Client: What surface does this minibinder cover on its target, pyridoxamine 5'-phosphate oxidase from Eubacteriales?

Target: MSVILSEEIRRALADPGTVRAVSTVGKDGDPHIAFKQSLRLRRDGNLEYDEGIETSQTNKNLVYSIWFGKTVSISLFTPDRRSYNIVGRPLRVLIAGREFRTHYTAAREERGDIDLAAVWVIEPVATCEQSFDKRRVEEEAAHPLLQHLDRLTVTGQ

Starting binder: SRLVEEALVNFGGYDIIIRIYYDDEEEHFTLQVEINGRPSNLQVIMAGSPDSLPDADHVEKAARISLSPFDLSAKVRRDGDRLLIRVSDASSN

Here is the predicted structure of the unmutated complex.
Amino acid sequence: MSVILSEEIRRALADPGTVRAVSTVGKDGDPHIAFKQSLRLRRDGNLEYDEGIETSQTNKNLVYSIWFGKTVSISLFTPDRRSYNIVGRPLRVLIAGREFRTHYTAAREERGDIDLAAVWVIEPVATCEQSFDKRRVEEEAAHPLLQHLDRLTVTGQ
Amino acid sequence: SRLVEEALVNFGGYDIIIRIYYDDEEEHFTLQVEINGRPSNLQVIMAGSPDSLPDADHVEKAARISLSPFDLSAKVRRDGDRLLIRVSDASSN
């Protein structure tokens, strides 16, 4: 079931300084992480990214994921230290056509004489706030007695 | 979507069906692979128009990508109004 990305996540995706990682699992069962800095929001609410290497482990794992109904995990980390996770379901891959050519041309204009193997489209199906400063405040408010004993004894003084 | 081309291949103990559809609403070709009765669910988008076969090189790439989890690959050639599709081990290419 598709989800609508929050405004905070949309701003993170729009910020060129955001680090964007895609975690996948293939038939070997080992987790794999790669940075996919082209990851971006589509007009239809799905995510997409430019895959430059057809034989990359990420590409192989995405194909495997569709065959066997696996999801992938996307991590965003912004320059101002906000962090979000997006659980994604790979939907389809573009290898030719007008939409693909638009991305191919854009990638070459931005990065020079490079190839573009495919464009992946990924459906967001869940999100999670992971920013430490925000999660820490929430943890202390919801579970004040779970703090380390040393901190509780000093503050209690 | 309507079926445009279908290839049935037996290779390496696999029963493989490669199907190409044209999606009139989205105006593109898609490729689906079925292996031993399991469909890929992968939608590979390829350029084209409803009045012609898709480009053989695009079909070859789509099939190669779709078959990769099984360490299989494909070669595709146009033969008149048809596409001829051959499957092989990925390591033999």
């Amino acid at each position: 079931m598709s989800v609508i990305l929050s405004e905070e996540i949309r701003r993170a995706l729009a910020d060129p300084g955001t680090v964007r990682a895609v975690s996948t699992v293939g038939k070997d069962g080992d987790p794999h992480i790669a940075f996919k800095q082209s990851l971006r929001l589509r007009r239809d609410g799905n995510l997409e990214y430019d895959e430059g290497i057809e034989t990359s482990q990420t590409n192989k794992n995405l194909v495997y994921s569709i065959w066997f109904g696996k999801t992938v995990s996307i991590s965003l980390f912004t320059p101002d230290r906000r962090s979000y996770n997006i659980v994604g379901r790979p939907l389809r891959v573009l290898i030719a056509g007008r939409e693909f050519r638009t991305h191919y041309t854009a990638a070459r204009e931005e990065r020079g004489d490079i190839d573009l193997a495919a464009v992946w489209v990924i459906e967001p199906v869940a999100t999670c706030e992971q920013s430490f400063d925000k999660r820490r405040v929430e943890e202390e408010a919801a579970h004040p007695l779970l703090q380390h004993l040393d901190r509780l004894t000093v503050t209690g003084q | 979507s309507r079926l445009v081309e279908e290839a049935l291949v037996n290779f390496g103990g696999y029963d493989i069906i490669i199907r190409i559809y044209y999606d009139d609403e989205e105006e593109h070709f898609t490729l689906q692979v079925e292996i031993n009765g399991r469909p890929s669910n992968l939608q590979v988008i390829m350029a084209g128009s409803p009045d012609s076969l898709p480009d053989a090189d695009h079909v070859e790439k789509a099939a190669r990508i779709s078959l990769s989890p099984f360490d299989l690959s494909a070669k595709v050639r146009r033969d008149g109004d048809r596409l001829l599709i051959r499957v092989s081990d990925a390591s033999s290419n």

Consultant: It covers a target helix bearing Trp67 and Phe68, and a strand and loop running from Arg92 to Ala96. The binder's fourth strand pairs with that stretch, while its first helix reaches target Glu54. All structures and outcomes here are computed, and none comes from measurement.

Client: What do the binder edits p.Asn41Gly, p.Gln43Glu, p.Ser68Ala and p.Asp79Glu do together?

Consultant: This mutant ranks better and becomes the running best. On the fourth strand, Glu43 keeps the backbone hydrogen bond to target Val93 but stops packing against target Arg92. Loop residue 41 still only grazes the target, and Ala68 and Glu79 make no lasting contact. Binder Leu42 gains target Val63 and Arg92, and binder Lys61 gains target Glu54, but no single edit can take the credit.

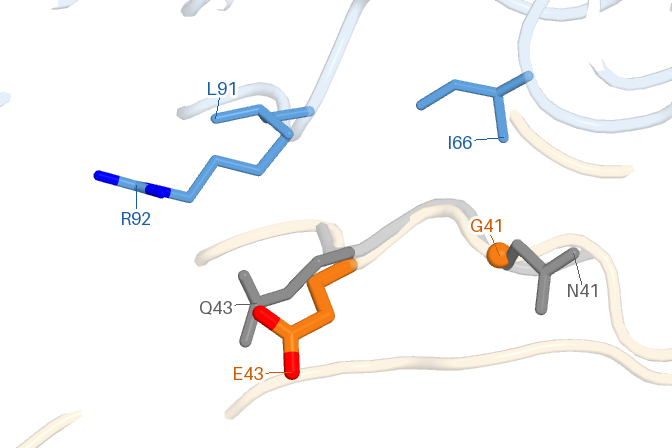
The edits p.Gln43Glu and p.Asn41Gly near target Ile66, Leu91 and Arg92, with old side chains gray, new ones orange and target residues blue. The close-ups each come from a single predicted structure, whose polar contacts are dashed; the text counts only contacts that most of the models share.

Client: And adding p.Gln32Asp, p.Asp57Ala and p.Ser66Ala?

Consultant: Predicted binding is improved, so these carry forward too. Binder positions 32 and 57 have no steady contact, and helix residue 66 bonds to target Trp67 through its backbone, which needs no hydroxyl. Binder Glu43 now lies against target Arg92, while binder Leu42 leaves target Arg92 and Val93. These shifts don't clearly explain the gain.

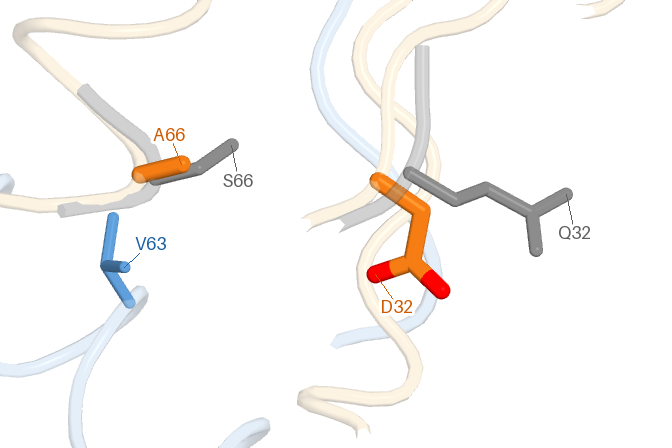
The edits p.Ser66Ala and p.Gln32Asp, with target Val63.

Client: What about p.Arg38Tyr, p.Met46Tyr and p.Ala47Arg?

Consultant: They are expected to hurt badly. The binder's loop residue Arg38 hydrogen-bonds to the backbone of target Trp67 and rests on Phe68, whereas tyrosine only brushes Trp67. Tyr46 loses methionine's contact with target Ile95, and Arg47 brings a positive charge near target Arg98, probably causing repulsion.

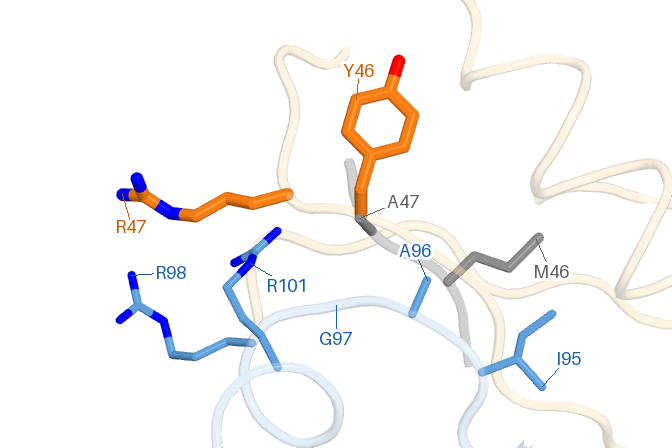
The edits p.Ala47Arg and p.Met46Tyr, with target Ile95, Ala96 and Arg98.

Client: How do p.Leu42Phe, p.Ile45Trp and p.Ala62Val fare?

Consultant: The mutant ranks far worse. Binder Ile45 lies against target Arg92 and Leu94 and makes backbone bonds to Val93, Ile95 and Ala96. Tryptophan loses all of this, suggesting that the paired strands separate. Extra hydrophobic contacts from binder Phe42 and Val62 don't compensate.

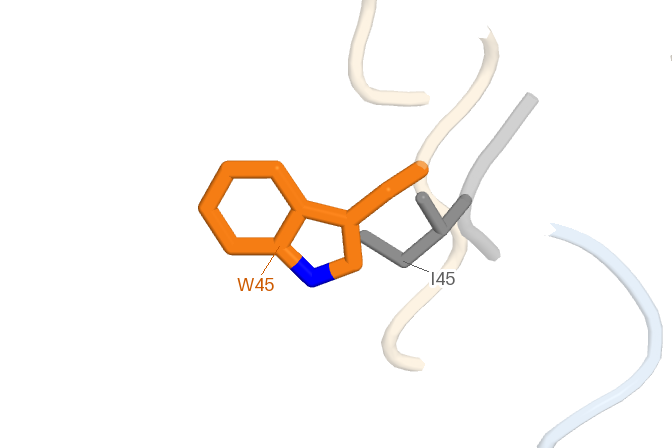
The edit p.Ile45Trp, with the old binder laid onto the new pose.

Client: Take p.Glu34Leu, p.Glu43Arg, p.Val44Ile and p.Ile65Thr. What happens?

Consultant: Predicted binding is about unchanged, and the running best stays. Binder Ile44 keeps valine's contacts with target Val93 and Ile95, and position 34 still skims target Trp67. Yet Arg43 disengages, Thr65 loosens from target Glu54, and binder Ile45 loses its packing and its bond to target Val93. The contacts don't explain why this costs so little.

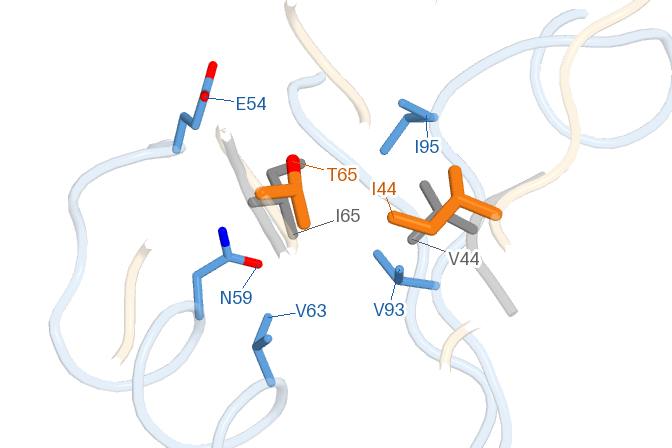
The edits p.Ile65Thr and p.Val44Ile, with target Glu54, Val93 and Ile95.

Client: And p.Pro39Met, p.Gly41Leu, p.Leu42Phe and p.Ile45Tyr?

Consultant: The set is predicted to be very damaging. Tyr45 hydrogen-bonds to target Arg92 but gives up backbone pairing with Val93 and Ile95, and binder Met46 and Ala47 lose their packing. In the binder's loop, 39 and 41 remain marginal, while Phe42 adds target Val63. The new side-chain contacts seem a poor substitute for a well-seated strand.

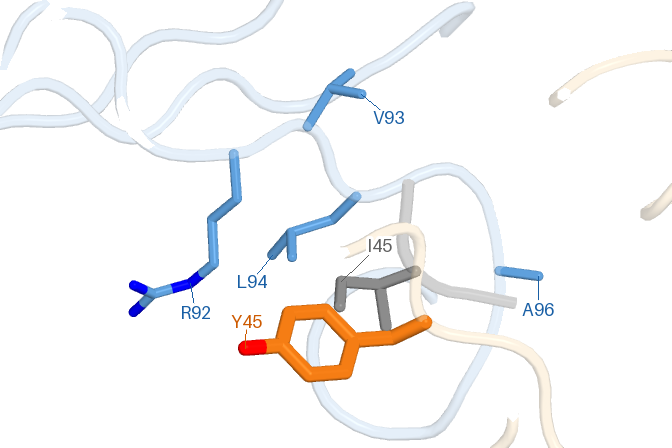
The edit p.Ile45Tyr, with target Arg92, Val93, Leu94 and Ala96.

Client: What comes of p.Leu42Tyr, p.Ala47Val, p.Arg64Ala and p.Phe70Ile?

Consultant: This mutant ranks far worse. It has no reliable placement on the target, so its new contacts are unknown. The original residues meet target Ile66, Ala96, Glu54 and the Trp67–Phe68 pair respectively, so several parts of the interface may be disturbed at once.

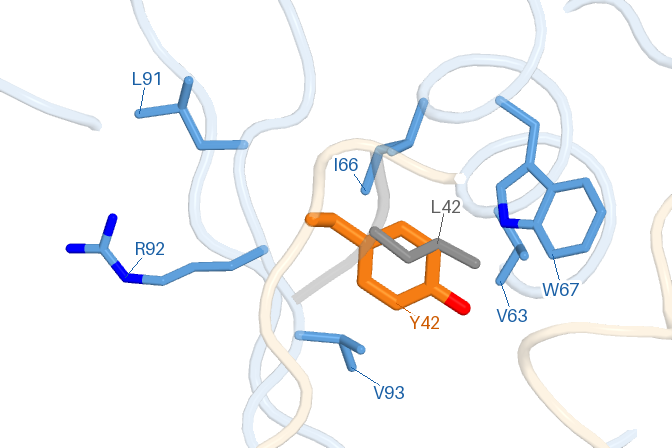
The edit p.Leu42Tyr, with target Val63, Ile66 and Val93.

Client: What about p.Pro69Trp alone?

Consultant: Predicted binding is sharply reduced. This loop proline sits against target Val63, Tyr64 and Trp67. Tryptophan keeps Tyr64 but trades the others for target Lys27 and Phe68, and binder Asp71 loses its salt bridge to target Lys60. A compact, rigid ring probably fits this spot better.

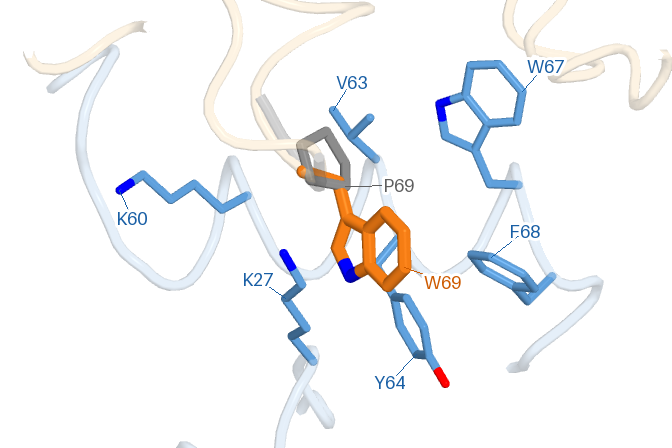
The edit p.Pro69Trp, with target Lys27, Val63, Tyr64, Trp67 and Phe68.

Client: And p.Arg38Leu, p.Ile45Tyr and p.Ala47Asn?

Consultant: Together they are expected to hurt greatly. Leu38 touches target Trp67 and Phe68 but cannot supply arginine's side-chain hydrogen bond. Tyr45 stays paired with target Val93 and Ile95 here, yet loses the Ala96 bond and Arg92 contact. Position 47 shifts from target Ala96 to Gly97.

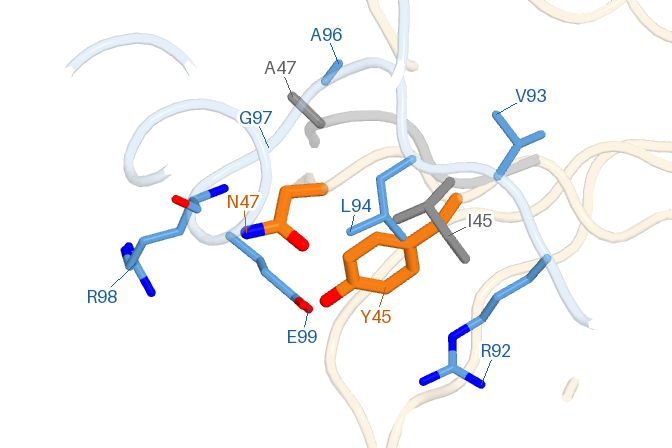
The edits p.Ile45Tyr and p.Ala47Asn, with target Arg92, Leu94, Ala96 and Gly97.

Client: How does p.Val33Ala do?

Consultant: It is predicted to be advantageous and joins the running best. On the binder's third strand, alanine still meets target Trp67, while binder Arg38 loses its hydrogen bond to that residue. The smaller side chain may give the indole ring more room, though the contacts don't establish that.

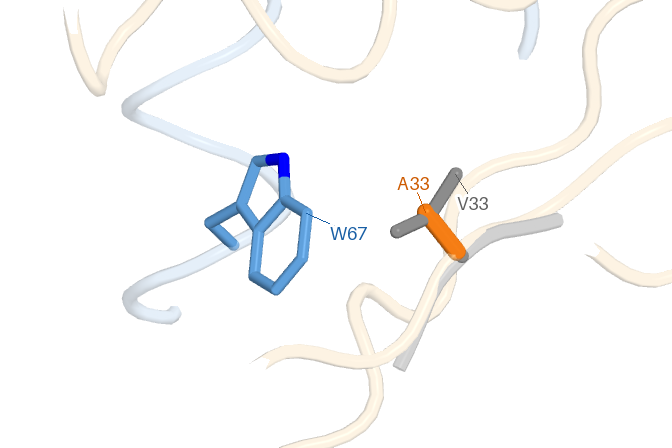
The edit p.Val33Ala, with target Trp67.

Client: And p.Thr30Ser?

Consultant: It ranks about the same and isn't kept. Neither residue at this third-strand position steadily touches the target, so the methyl group probably matters little.

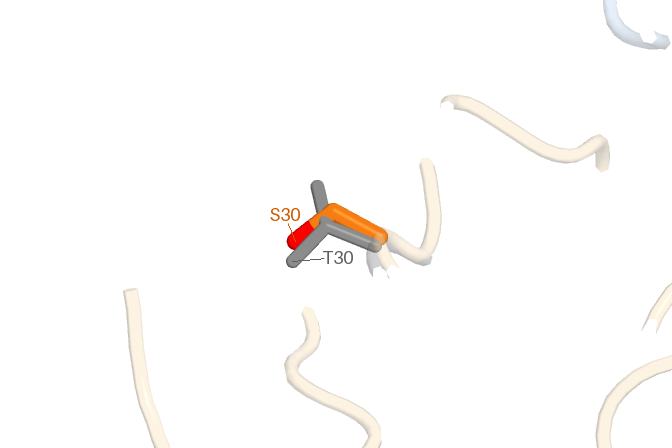
The edit p.Thr30Ser, with no target residue close enough to draw.

Client: What does p.Lys61Arg do?

Consultant: It is expected to hurt. In the binder's helix, arginine keeps lysine's contact with target Ile95 and its bond to the Ala117 backbone, and forms a salt bridge with Glu54. However, binder Ile65 loses its contact with that glutamate. The broader guanidinium group may disturb the local fit.

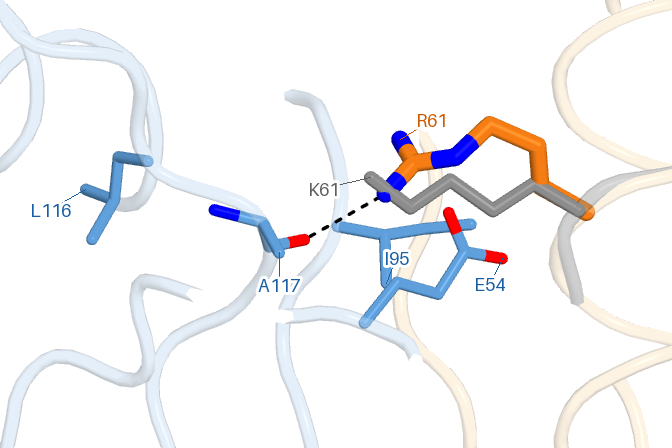
The edit p.Lys61Arg, with target Glu54, Ile95, Leu116 and Ala117.

Client: What about p.Ser40Gly, p.Glu43Gln and p.Ala66Ser?

Consultant: Predicted binding is reduced. Gly40 retains little of serine's contact with target Trp67 and may loosen the binder's loop. The other edits restore starting residues: both keep their backbone bonds, but Gln43 lacks the packing against target Arg92. Their separate costs are unknown.

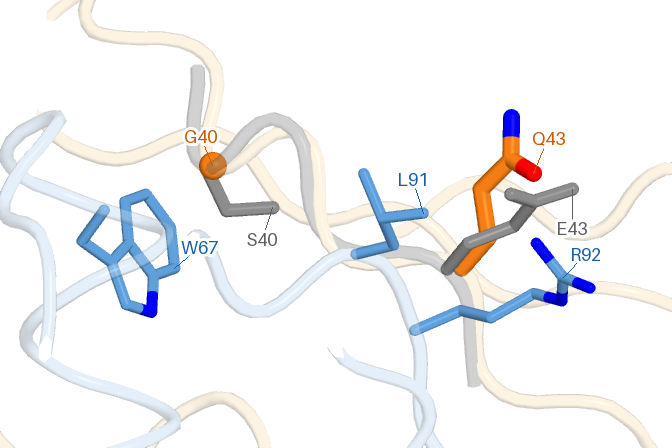
The edits p.Glu43Gln and p.Ser40Gly, with target Trp67, Leu91 and Arg92.

Client: And p.Ala47Tyr by itself?

Consultant: It is predicted to be highly damaging. Tyrosine leaves target Ala96 for Gly97 and Glu99, hydrogen-bonding to the latter. Meanwhile, binder Ile45 loses its backbone bond to target Ala96, and binder Glu43 comes off target Arg92. Bulk just past the strand's end seems to pry it away.

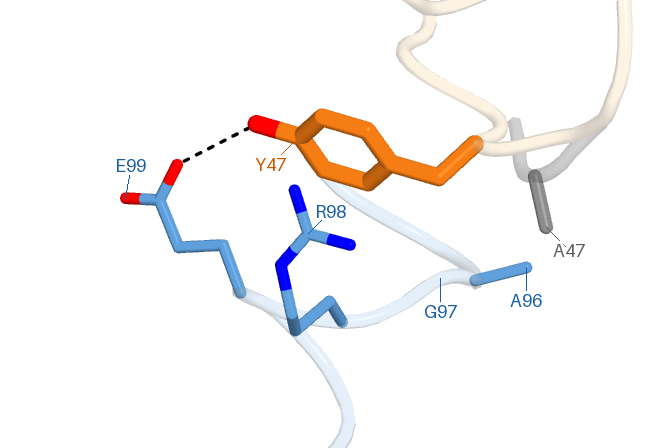
The edit p.Ala47Tyr, with target Ala96, Gly97, Arg98 and Glu99.

Client: How does p.Glu43Tyr compare?

Consultant: It is predicted to be tolerated, with no gain, so Glu43 stays. Tyrosine preserves both the packing against target Arg92 and the backbone bond to Val93. As the mutant containing Arg43 also suggests, a negative charge appears unnecessary here.

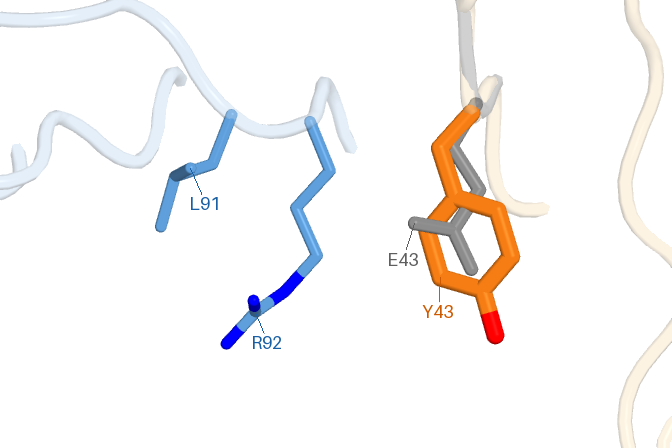
The edit p.Glu43Tyr, with target Leu91 and Arg92.

Client: And p.Glu34Gln, p.Ile35Val, p.Arg64Lys and p.Phe70Leu?

Consultant: That mutant ranks far worse. Lys64 loses arginine's salt bridge to target Glu54, perhaps for lack of reach. Leu70 no longer packs against target Trp67 and Phe68 as the aromatic ring does. Val35 still meets Trp67, and Gln34 drops only a marginal contact. Binder Asp71 also loses its bridge to target Lys60.

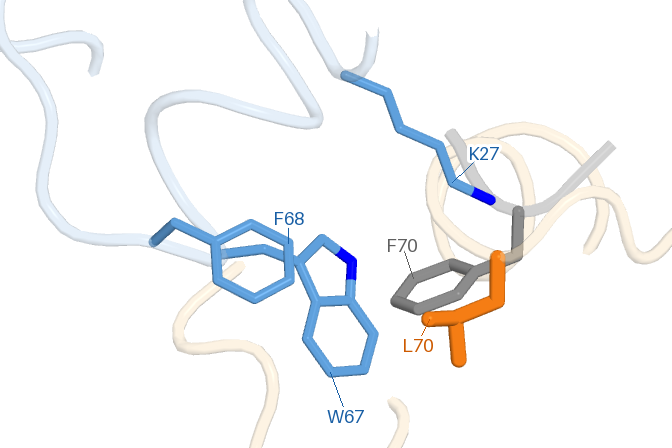
The edit p.Phe70Leu, with target Lys27, Trp67 and Phe68.

Client: Which design is best overall?

Consultant: The one carrying p.Gln32Asp, p.Val33Ala, p.Asn41Gly, p.Gln43Glu, p.Asp57Ala, p.Ser66Ala, p.Ser68Ala and p.Asp79Glu. It ranks far better than the start, and its interface is predicted with confidence.

Final binder: SRLVEEALVNFGGYDIIIRIYYDDEEEHFTLDAEINGRPSGLEVIMAGSPDSLPDAAHVEKAARIALAPFDLSAKVRREGDRLLIRVSDASSN

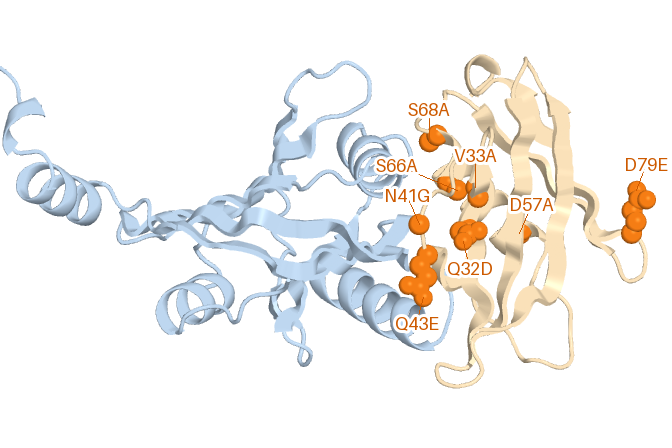
The final complex, with the target pale blue, the binder pale orange and side chains that differ from the start as orange spheres.

Client: So what does this target want from a binder?

Consultant: The predictions favor a strand paired with target Val93, Ile95 and Ala96, carrying nonaromatic hydrophobic residues at binder positions 44 to 46, followed by a small Ala47. Around the target's aromatic helix, they favor the binder's small Ala33, compact Pro69 and aromatic Phe70, supported by Ile35, Arg38, Ser40 and Leu42. They also favor binder Lys61 and Arg64 beside target Glu54, and binder Asp71 facing target Lys27 and Lys60. Binder position 43 accepts varied side chains.

Single edits argue against tyrosine at binder position 47, tryptophan at 69 and arginine at 61. Aromatics at 42, 45 or 46, and replacing Arg38, Arg64 or Phe70, also look unfavorable, though that evidence comes only from combined edits. In these models, a new hydrogen bond or salt bridge is no gain when it disrupts the surrounding fit.